# Side-chain substitutions in a minibinder against a DUF4279 protein

The target was a DUF4279 domain-containing protein from Oxalobacteraceae. Its site combined an exposed strand edge, a leucine-bearing helix and a neighbouring strand, with acidic side chains around the margins.

Target sequence: MNIATLKVYGDEAAVADVRDGLPSEPESDWKKGDTSPTGRTRLDHGFYATLGTDPDPDALMRKVRAYLHECQARGISFDVAPIQAELRVAFSPAAPNQGASTLDFTLADLSLLLEMGIALSISS

The binder was a 78-residue miniprotein that paired its strand with the target's strand edge and laid its second helix across the adjoining surface.

Starting binder sequence: SRKERLAKEILKTHADLLKKAGLNVSFSLPPGGVEHFVKYADKIRKVFAKLLRGNGVSEKTVKKADKEFNKLIKKEKS

Folding the sequences together gives this model.
């Protein structure tokens, strides 16, 4: 199962403004001073929003593009100080008998992230 | 075009390094995408360096790939 998540963090008011404009409800959020799941103290406010899940990486990327295009249509930009945004893609290897599964990330995808002020992290 | 071939080479090099590190990813250049690649080259270079580091690629290899990327960008801007 592959998962794409948007992490947004920064000052409370800026984070709240972005959160209120998103096309979906956040999966989780935190406040400055909260304890993270790894035991660290949160230095800012933030939230995670799930953009999609799919066992097929091509279908996942279509969901990611659709979500980001909707944000763009709503006039949402993450290139607003003092916030930071990161798209996190957790890519899981394909099951046996499916052949090699590849996450195809186009330069248009990178361009969209850069224009919207979103950093990128991909892991397996 | 020469710029397109160069961009594709850079994209393939970084995808290959990530694949060696266990992340099966590819980067593709759509028609007309080379202008965005050149325009945002410094930011893209930093994204790739972070991806390599985050996936266990050695700092020596990351610096080598980054230096080669930067060298190629400078050549295209002159």
């Amino acid at each position: 199962m592959n998962i794409a998540t948007l992490k947004v963090y920064g000052d409370e008011a800026a984070v709240a403004d972005v959160r209120d404009g998103l096309p979906s409800e956040p999966e989780s959020d935190w406040k400055k001073g909260d304890t993270s799941p790894t035991g660290r103290t949160r230095l800012d406010h933030g939230f995670y929003a799930t953009l999609g899940t799919d066992p097929d990486p091509d279908a996942l990327m279509r969901k990611v593009r659709a979500y980001l295009h909707e944000c763009q249509a709503r006039g949402i930009s993450f290139d607003v100080a003092p916030i930071q945004a990161e798209l996190r893609v957790a890519f899981s290897p394909a099951a046996p008998n499916q052949g090699a599964s590849t996450l195809d990330f186009t330069l248009a995808d990178l361009s969209l992230l850069l224009e919207m002020g979103i950093a990128l992290s991909i892991s397996s | 075009s020469r710029k397109e071939r160069l961009a594709k080479e850079i994209l393939k090099t970084h995808a290959d390094l990530l694949k060696k590190a266990g992340l099966n990813v590819s980067f593709s250049l759509p028609p007309g995408g080379v202008e965005h690649f050149v325009k945002y080259a410094d930011k893209i270079r930093k994204v790739f360096a972070k991806l390599l580091r985050g996936n266990g690629v050695s700092e020596k290899t990351v610096k080598k790939a980054d230096k080669e990327f930067n060298k190629l960008i400078k050549k295209e801007k002159s």

All structures and rankings described here were predicted by computation, and none was measured. Each candidate was made from the best design up to that point, the incumbent, and compared with it.

## The second helix and the end of the strand

The first candidate carried p.His36Ile, early in the binder's second helix, where histidine had rested against target Ser111. It ranked far higher than the start and became the incumbent. Ile36 packed against target Leu107, and binder Pro30 gained contact with target Thr106. An aliphatic side chain probably suited the exposed leucine better than a polar ring did.

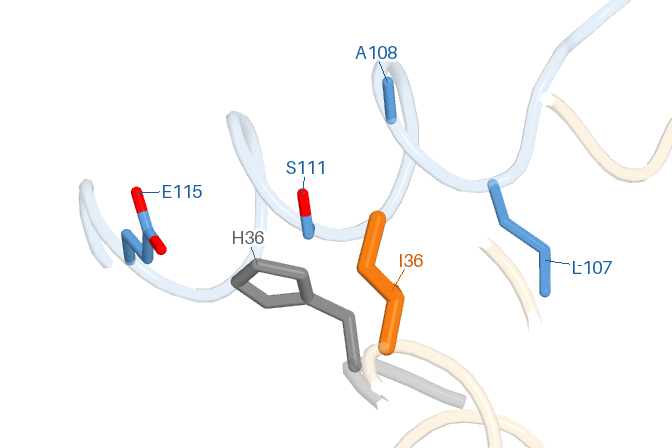
The p.His36Ile substitution, with the old side chain in gray, the new one in orange, and target Leu107, Ala108, Ser111 and Glu115 in blue. These views use one predicted model apiece and draw its polar contacts as dashes; the discussion ignores those that don't recur across predictions.

The next candidate combined p.Ser28Ala and p.Phe37Ile. Binder Ser28, at the end of the strand, had made backbone hydrogen bonds with target Phe105 and Leu107, while binder Phe37 had leaned on that same leucine. The pair ranked far lower and was dropped. Ala28 kept the backbone bonds and touched target Thr106, and Ile37 still reached Leu107, but binder Leu23, Pro30 and Tyr40 lost contact with target Ser124, Thr106 and Ser111, respectively. The binder may have shifted, though neither substitution could be blamed alone.

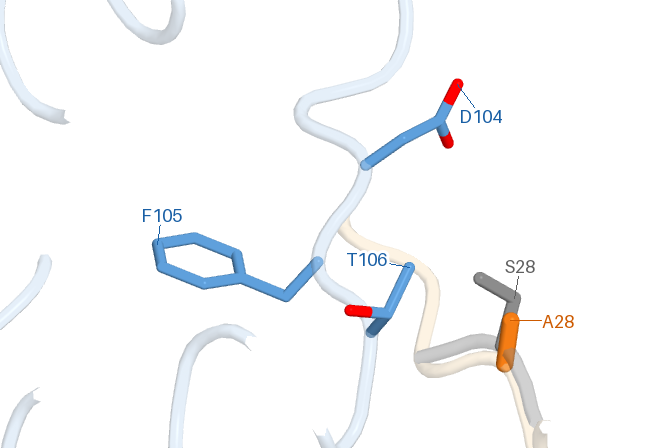
The p.Ser28Ala substitution beside target Asp104, Phe105 and Thr106.

Farther along the second helix, p.Val47Met came with p.Gly54Glu. Valine had only grazed target Leu114 and Leu120, and glycine had made no lasting contact. This candidate ranked higher, and both substitutions were carried forward. Met47 packed against target Leu110, Leu114 and Leu120, while Glu54 hydrogen-bonded to target Ser121 despite lying near the like charge of target Glu86. Binder Tyr40 also gained packing with target Glu115, and binder Lys50 bonded to the backbone of target Leu120. Fuller coverage of the leucine patch was a plausible cause, but the two contributions were not separated.

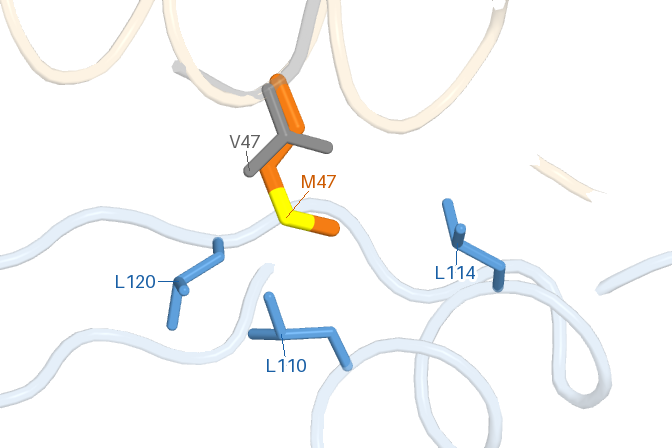
The p.Val47Met substitution with target Leu110, Leu114 and Leu120.

## The loop before the strand and the helix face

In the loop leading into the binder's strand, p.Leu23Phe replaced a leucine that lay against target Phe91, Ile122, Ser123 and Ser124. The candidate ranked worse, so leucine stayed. Phenylalanine touched the same residues, and binder Val25 gained contact with target Phe91. These contacts did not explain the decline.

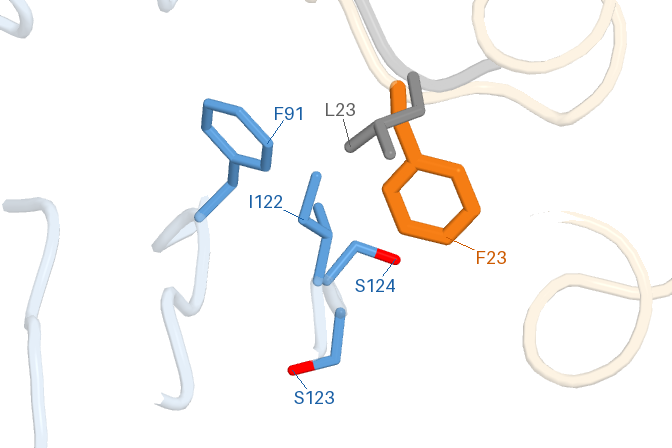
The p.Leu23Phe substitution among target Phe91, Ile122, Ser123 and Ser124.

Another candidate joined p.Ile36Tyr to p.Lys50Asn. The isoleucine had covered target Leu107, and the lysine had formed a salt bridge with target Glu86 and a hydrogen bond to the backbone of target Leu120. It ranked far worse than the incumbent. Tyr36 sat against target Ser111, as histidine had, and Asn50 scarcely reached Leu120, although binder Glu54 gained packing with target Ser121. Either the lost leucine contact or the lost polar bonds could have contributed.

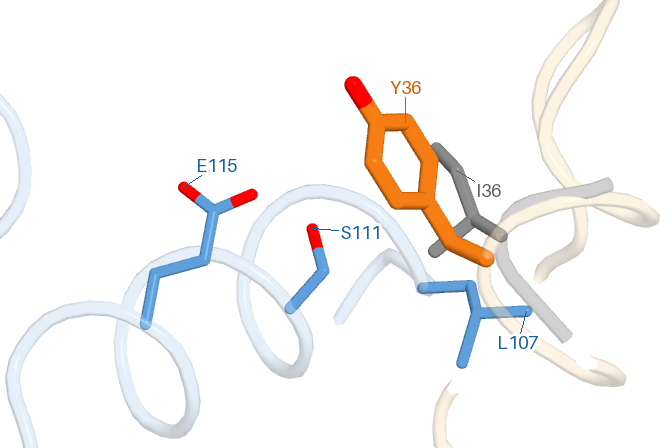
The p.Ile36Tyr substitution near target Leu107, Ser111 and Glu115.

## The paired strand and the leucine patch

The substitutions p.Phe27Met and p.Gly33Phe were made together. Phe27, in the binder's strand, had packed against target Phe105, and Gly33, in its second helix, had just brushed target Leu107. The result ranked far lower and was set aside. Met27 kept contact with Phe105, and Phe33 spread over target Leu107, Ala108 and Ser111. However, binder Ile36 lost Leu107, and binder Tyr40 lost its Ser111 contact and its hydrogen bond to target Glu115. The new ring may have displaced useful neighbours, and removing the old ring may also have been costly.

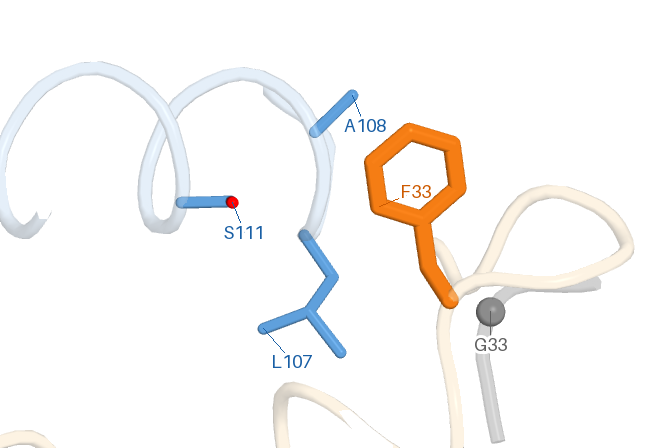
The p.Gly33Phe substitution with target Leu107, Ala108 and Ser111.

On its own, p.Phe27Leu changed the same binder ring that had met target Phe105. This candidate also ranked far lower. Leucine made only marginal contact with Phe105. Binder Ser26 traded its hydrogen bond to target Asp104 for simple packing, while binder Ser28 gained a bond to the Phe105 backbone. Leucine apparently could not replace the broad contact between aromatic rings.

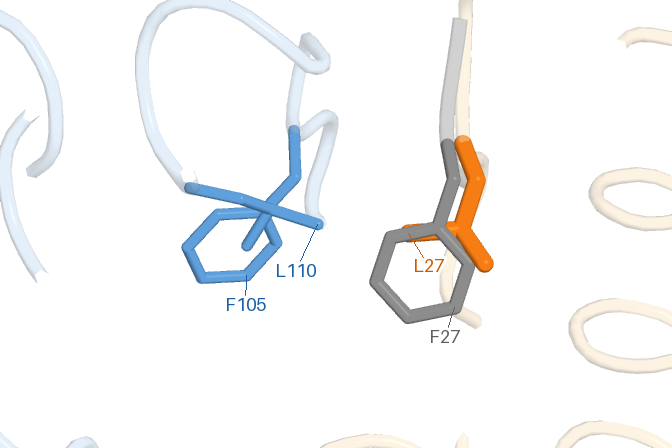
The p.Phe27Leu substitution beside target Phe105 and Leu110.

With p.Met47Ser, the change fell on the helix residue that had spanned target Leu110, Leu114 and Leu120. It ranked far worse, and methionine was retained. The prediction gave no reliable placement for the binder, so new contacts could not be read. A small polar side chain would be expected to leave those leucines poorly covered.

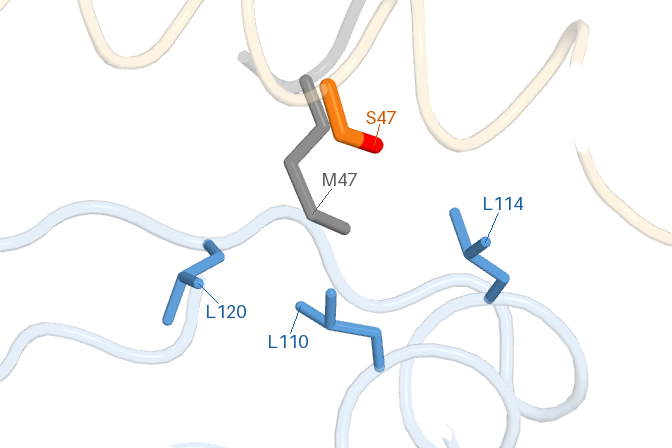
The p.Met47Ser substitution with target Leu110, Leu114 and Leu120.

The following candidate carried p.Ser26Asp and p.Ile44Val. Binder Ser26 had paired through its backbone with target Leu103 and Phe105 and hydrogen-bonded to target Asp104, while binder Ile44 had touched target Leu107. Together they ranked far lower than the incumbent. Asp26 kept the pairing and contacted target Thr102 but lost the bond to Asp104, and Val44 still met Leu107. Placing one carboxylate near another was a likely penalty, although the smaller helix residue could have shared responsibility.

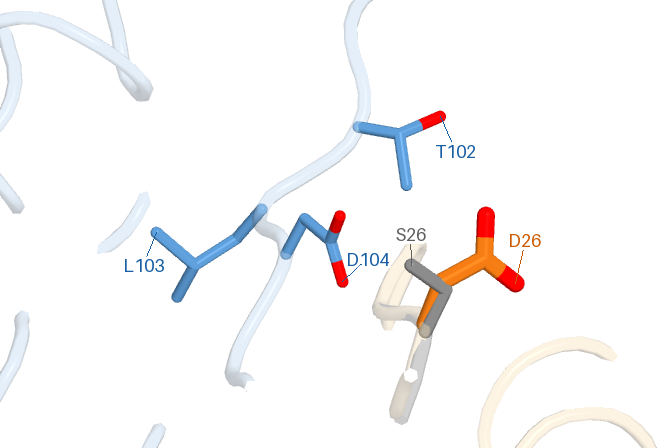
The p.Ser26Asp substitution opposite target Thr102, Leu103 and Asp104.

The binder's aromatic partner for target Phe105 was exchanged again in p.Phe27Ile. The candidate ranked lower and was not kept. Isoleucine still packed against Phe105, but binder Ser26 lost its hydrogen bond to target Asp104. As with leucine, hydrophobicity alone seemed insufficient, and the ring's shape may have helped position the strand.

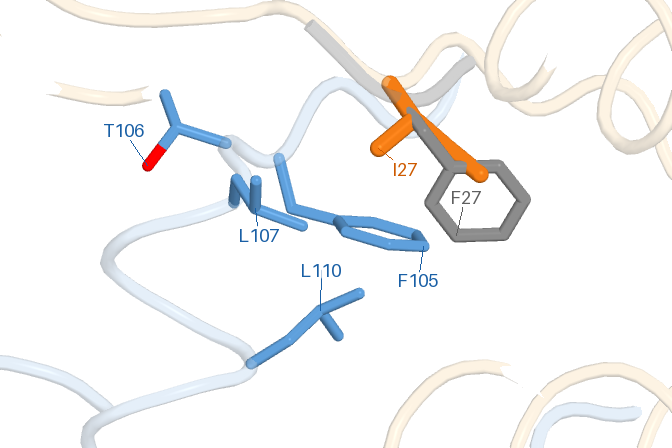
The p.Phe27Ile substitution with target Phe105, Thr106, Leu107 and Leu110.

In the second helix, p.Lys43Phe replaced a lysine that had lain against target Leu114. This one ranked far worse, leaving the incumbent in place. Phe43 also touched Leu114, and the backbone of binder Gly22 gained a hydrogen bond to target Ser124. Meanwhile binder Tyr40, Met47 and Phe48 lost packing with target Glu115, Leu114 and Leu110, respectively. A rigid ring probably disturbed the seating of the helix where a flexible lysine had fitted.

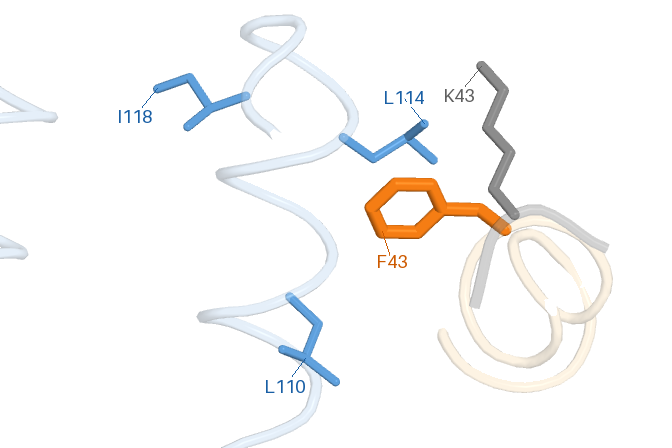
The p.Lys43Phe substitution near target Leu110, Leu114 and Ile118.

## The ends of the strand

The substitution p.Ser28Leu altered a binder residue whose backbone had bonded to target Phe105 and Leu107. It ranked about level with the incumbent, which stayed. Leucine preserved those bonds and added packing against target Asp104 and Thr106, while binder Ser26 lost its hydrogen bond to Asp104. The gain and loss may have cancelled.

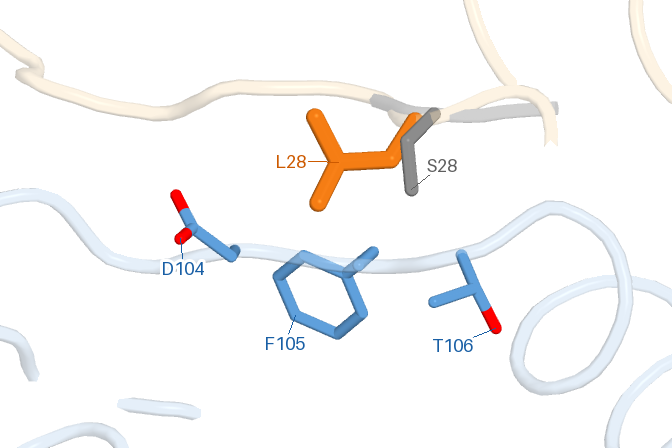
The p.Ser28Leu substitution beside target Asp104, Phe105 and Thr106.

Next came p.Val25Ile with p.Glu54Ile. The strand valine had touched target Leu103, and the helix glutamate had hydrogen-bonded to target Ser121 near target Glu86. The combination ranked far lower and was discarded. Ile25 still met Leu103, and Ile54 packed against Ser121 without the hydrogen bond. Binder Leu23 and Met47 lost contact with target Ser124 and Leu110, respectively, and binder Lys50 lost its bond to the target Leu120 backbone. These scattered losses apparently outweighed any relief of charge repulsion, but could not be assigned to either substitution.

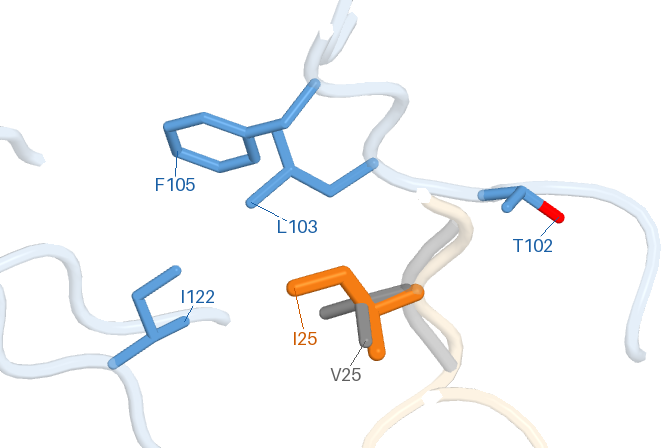
The p.Val25Ile substitution with target Thr102, Leu103, Phe105 and Ile122.

Just before the strand, p.Asn24Tyr replaced an asparagine that had hydrogen-bonded to target Thr102 and the backbone of target Ser101. It had also packed against Thr102 and paired with the backbone of target Leu103. The ranking was essentially unchanged, and asparagine stayed. Tyrosine retained only the packing and backbone pairing, suggesting that the side-chain hydrogen bonds were dispensable or offset by the ring's contact.

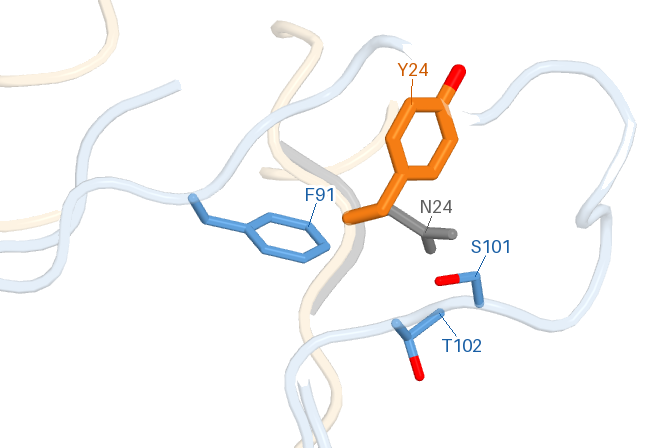
The p.Asn24Tyr substitution near target Phe91, Ser101 and Thr102.

## Around the target helix and the acidic rim

The candidate with p.Tyr40Lys changed a helix residue that had rested on target Ser111, Leu114 and Glu115 and hydrogen-bonded to that glutamate. It ranked about the same and was not adopted. Lysine hydrogen-bonded to Ser111, packed against Leu114 and formed a salt bridge with Glu115, while binder Phe27 gained contact with target Leu110. Both tyrosine and lysine offered a nonpolar body with a polar tip, which may have made them interchangeable.

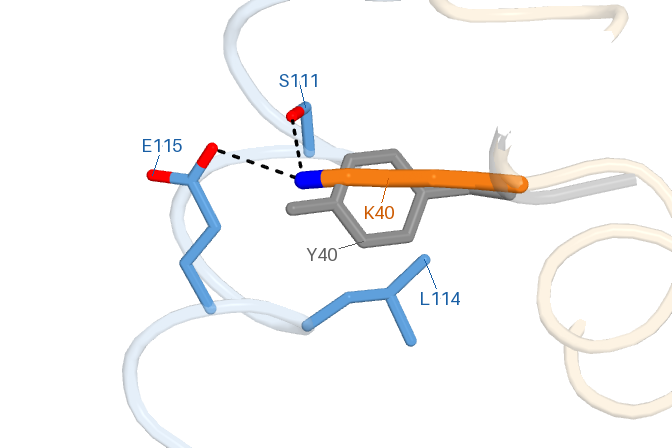
The p.Tyr40Lys substitution with target Ser111, Leu114 and Glu115.

A turn earlier in the helix, p.Phe37Leu replaced a ring that had packed against target Leu107. This candidate ranked better and became the incumbent. Leu37 hardly contacted Leu107, while binder Ser28 gained packing with target Thr106. Direct contact at position 37 did not explain the improvement, though leucine may have let the strand settle. Smaller size was not necessarily enough, since isoleucine here had been part of a pair that ranked far lower.

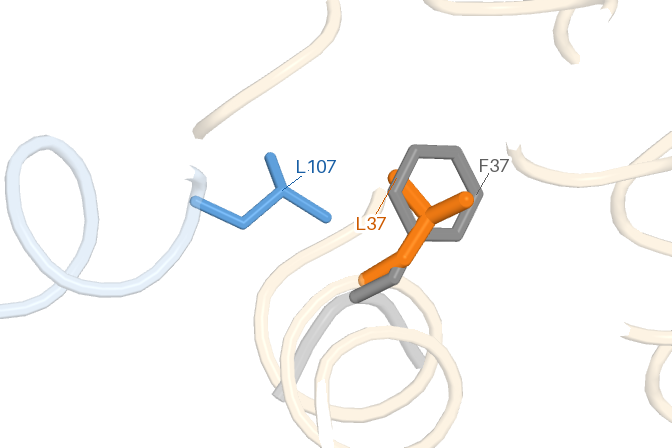
The p.Phe37Leu substitution beside target Leu107.

In p.Lys50His, the residue replaced had salt-bridged to target Glu86 and bonded to the backbone of target Leu120. The candidate ranked on a par with the incumbent, and lysine remained. Histidine only skimmed both partners, but binder Glu54 gained packing with target Ser121 and a hydrogen bond to the backbone of target Ile122. That may have compensated, so the salt bridge did not appear essential.

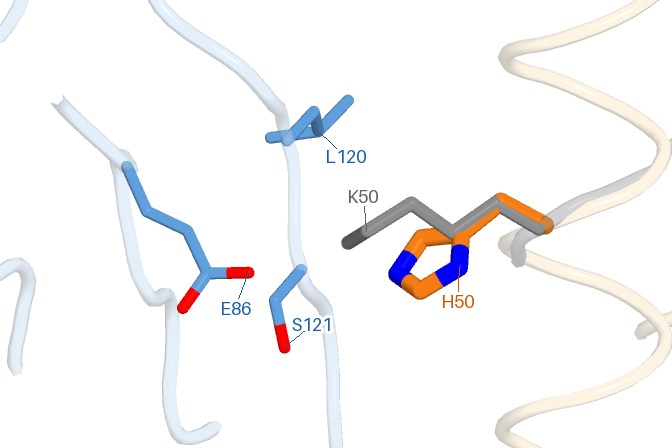
The p.Lys50His substitution near target Glu86, Leu120 and Ser121.

In the loop after the strand, p.Pro30Asp changed a proline that had sat against target Thr106 and Leu107. It ranked neither clearly higher nor lower, so proline was kept. Aspartate still touched Thr106 and hydrogen-bonded to the backbone of target Leu107 and Ala108, as carboxylates often do at the start of a helix. Binder Val25 and Leu29 gained contact with target Phe105 and Leu107, respectively, and binder Ile36 exchanged target Ala108 for Ser111. The new bonds may have balanced the loss of proline's packing and rigidity.

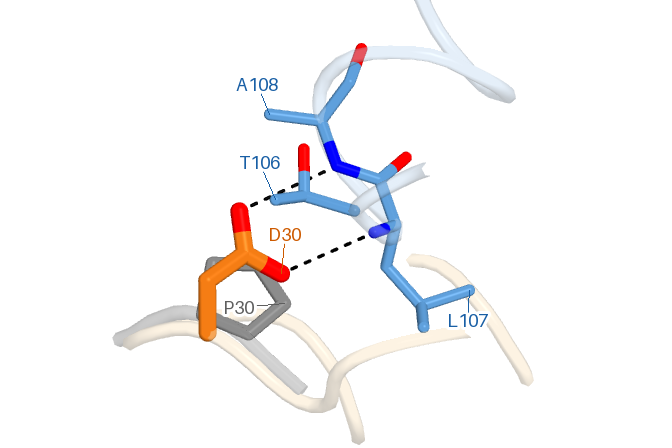
The p.Pro30Asp substitution with target Thr106, Leu107 and Ala108.

A further candidate paired p.Leu6Ile with p.Met47Leu. Leu6, in the binder's first helix, had made no persistent target contact, whereas Met47 had covered target Leu110, Leu114 and Leu120. The pair ranked roughly even with the incumbent and did not replace it. Ile6 likewise had no stable target contact, and Leu47 retained Leu110 and Leu120 without Leu114. Leucine seemed to cover enough of the patch, consistent with a preference for a sizeable hydrophobic residue there.

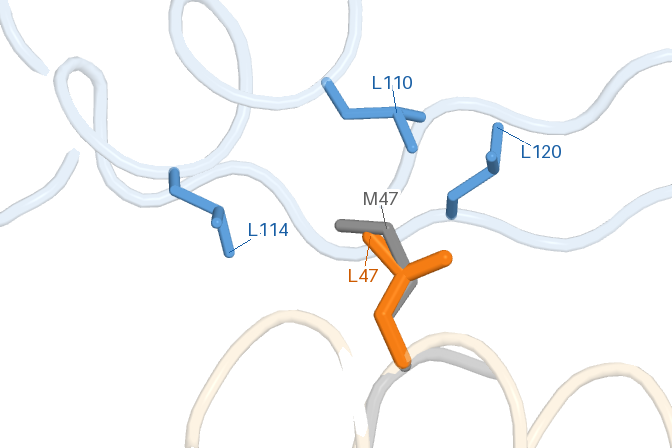
The p.Met47Leu substitution among target Leu110, Leu114 and Leu120.

## The whole interface

The best design overall carried p.His36Ile, p.Phe37Leu, p.Val47Met and p.Gly54Glu. It ranked far higher than the start, and its interface was predicted with confidence.

Final binder sequence: SRKERLAKEILKTHADLLKKAGLNVSFSLPPGGVEILVKYADKIRKMFAKLLRENGVSEKTVKKADKEFNKLIKKEKS

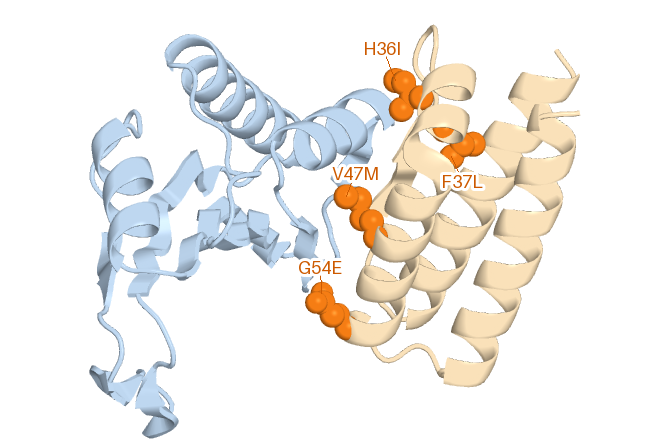
The final complex, with the target in pale blue, the binder in pale orange and the side chains that differ from the start as orange spheres.

The predictions favored a binder that paired the backbone of residues 24, 26 and 28 with target Leu103, Phe105 and Leu107. Along that stretch they preferred binder Phe27 against target Phe105, leucine over phenylalanine at position 23, and probably serine at position 26 beside target Asp104. On the binder's second helix they favored isoleucine at 36 against target Leu107, leucine at 37, flexible lysine at 43, and methionine or leucine at 47 over the leucine patch. Binder Glu54 belonged to the favored combination but was never tested alone, and Phe48, Leu51 and Asn55 contributed contacts without being varied.

Binder positions 24, 28, 30, 40 and 50 each tolerated a quite different side chain without a clear gain. The predictions disfavored aliphatic replacements at 27, a small polar residue at 47 and an aromatic ring at 43. On the weaker evidence of paired substitutions, they also argued against an acid at 26 and bulky rings at 33 or 36. Added bulk generally ranked worse when neighbouring binder residues lost their own contacts with the target.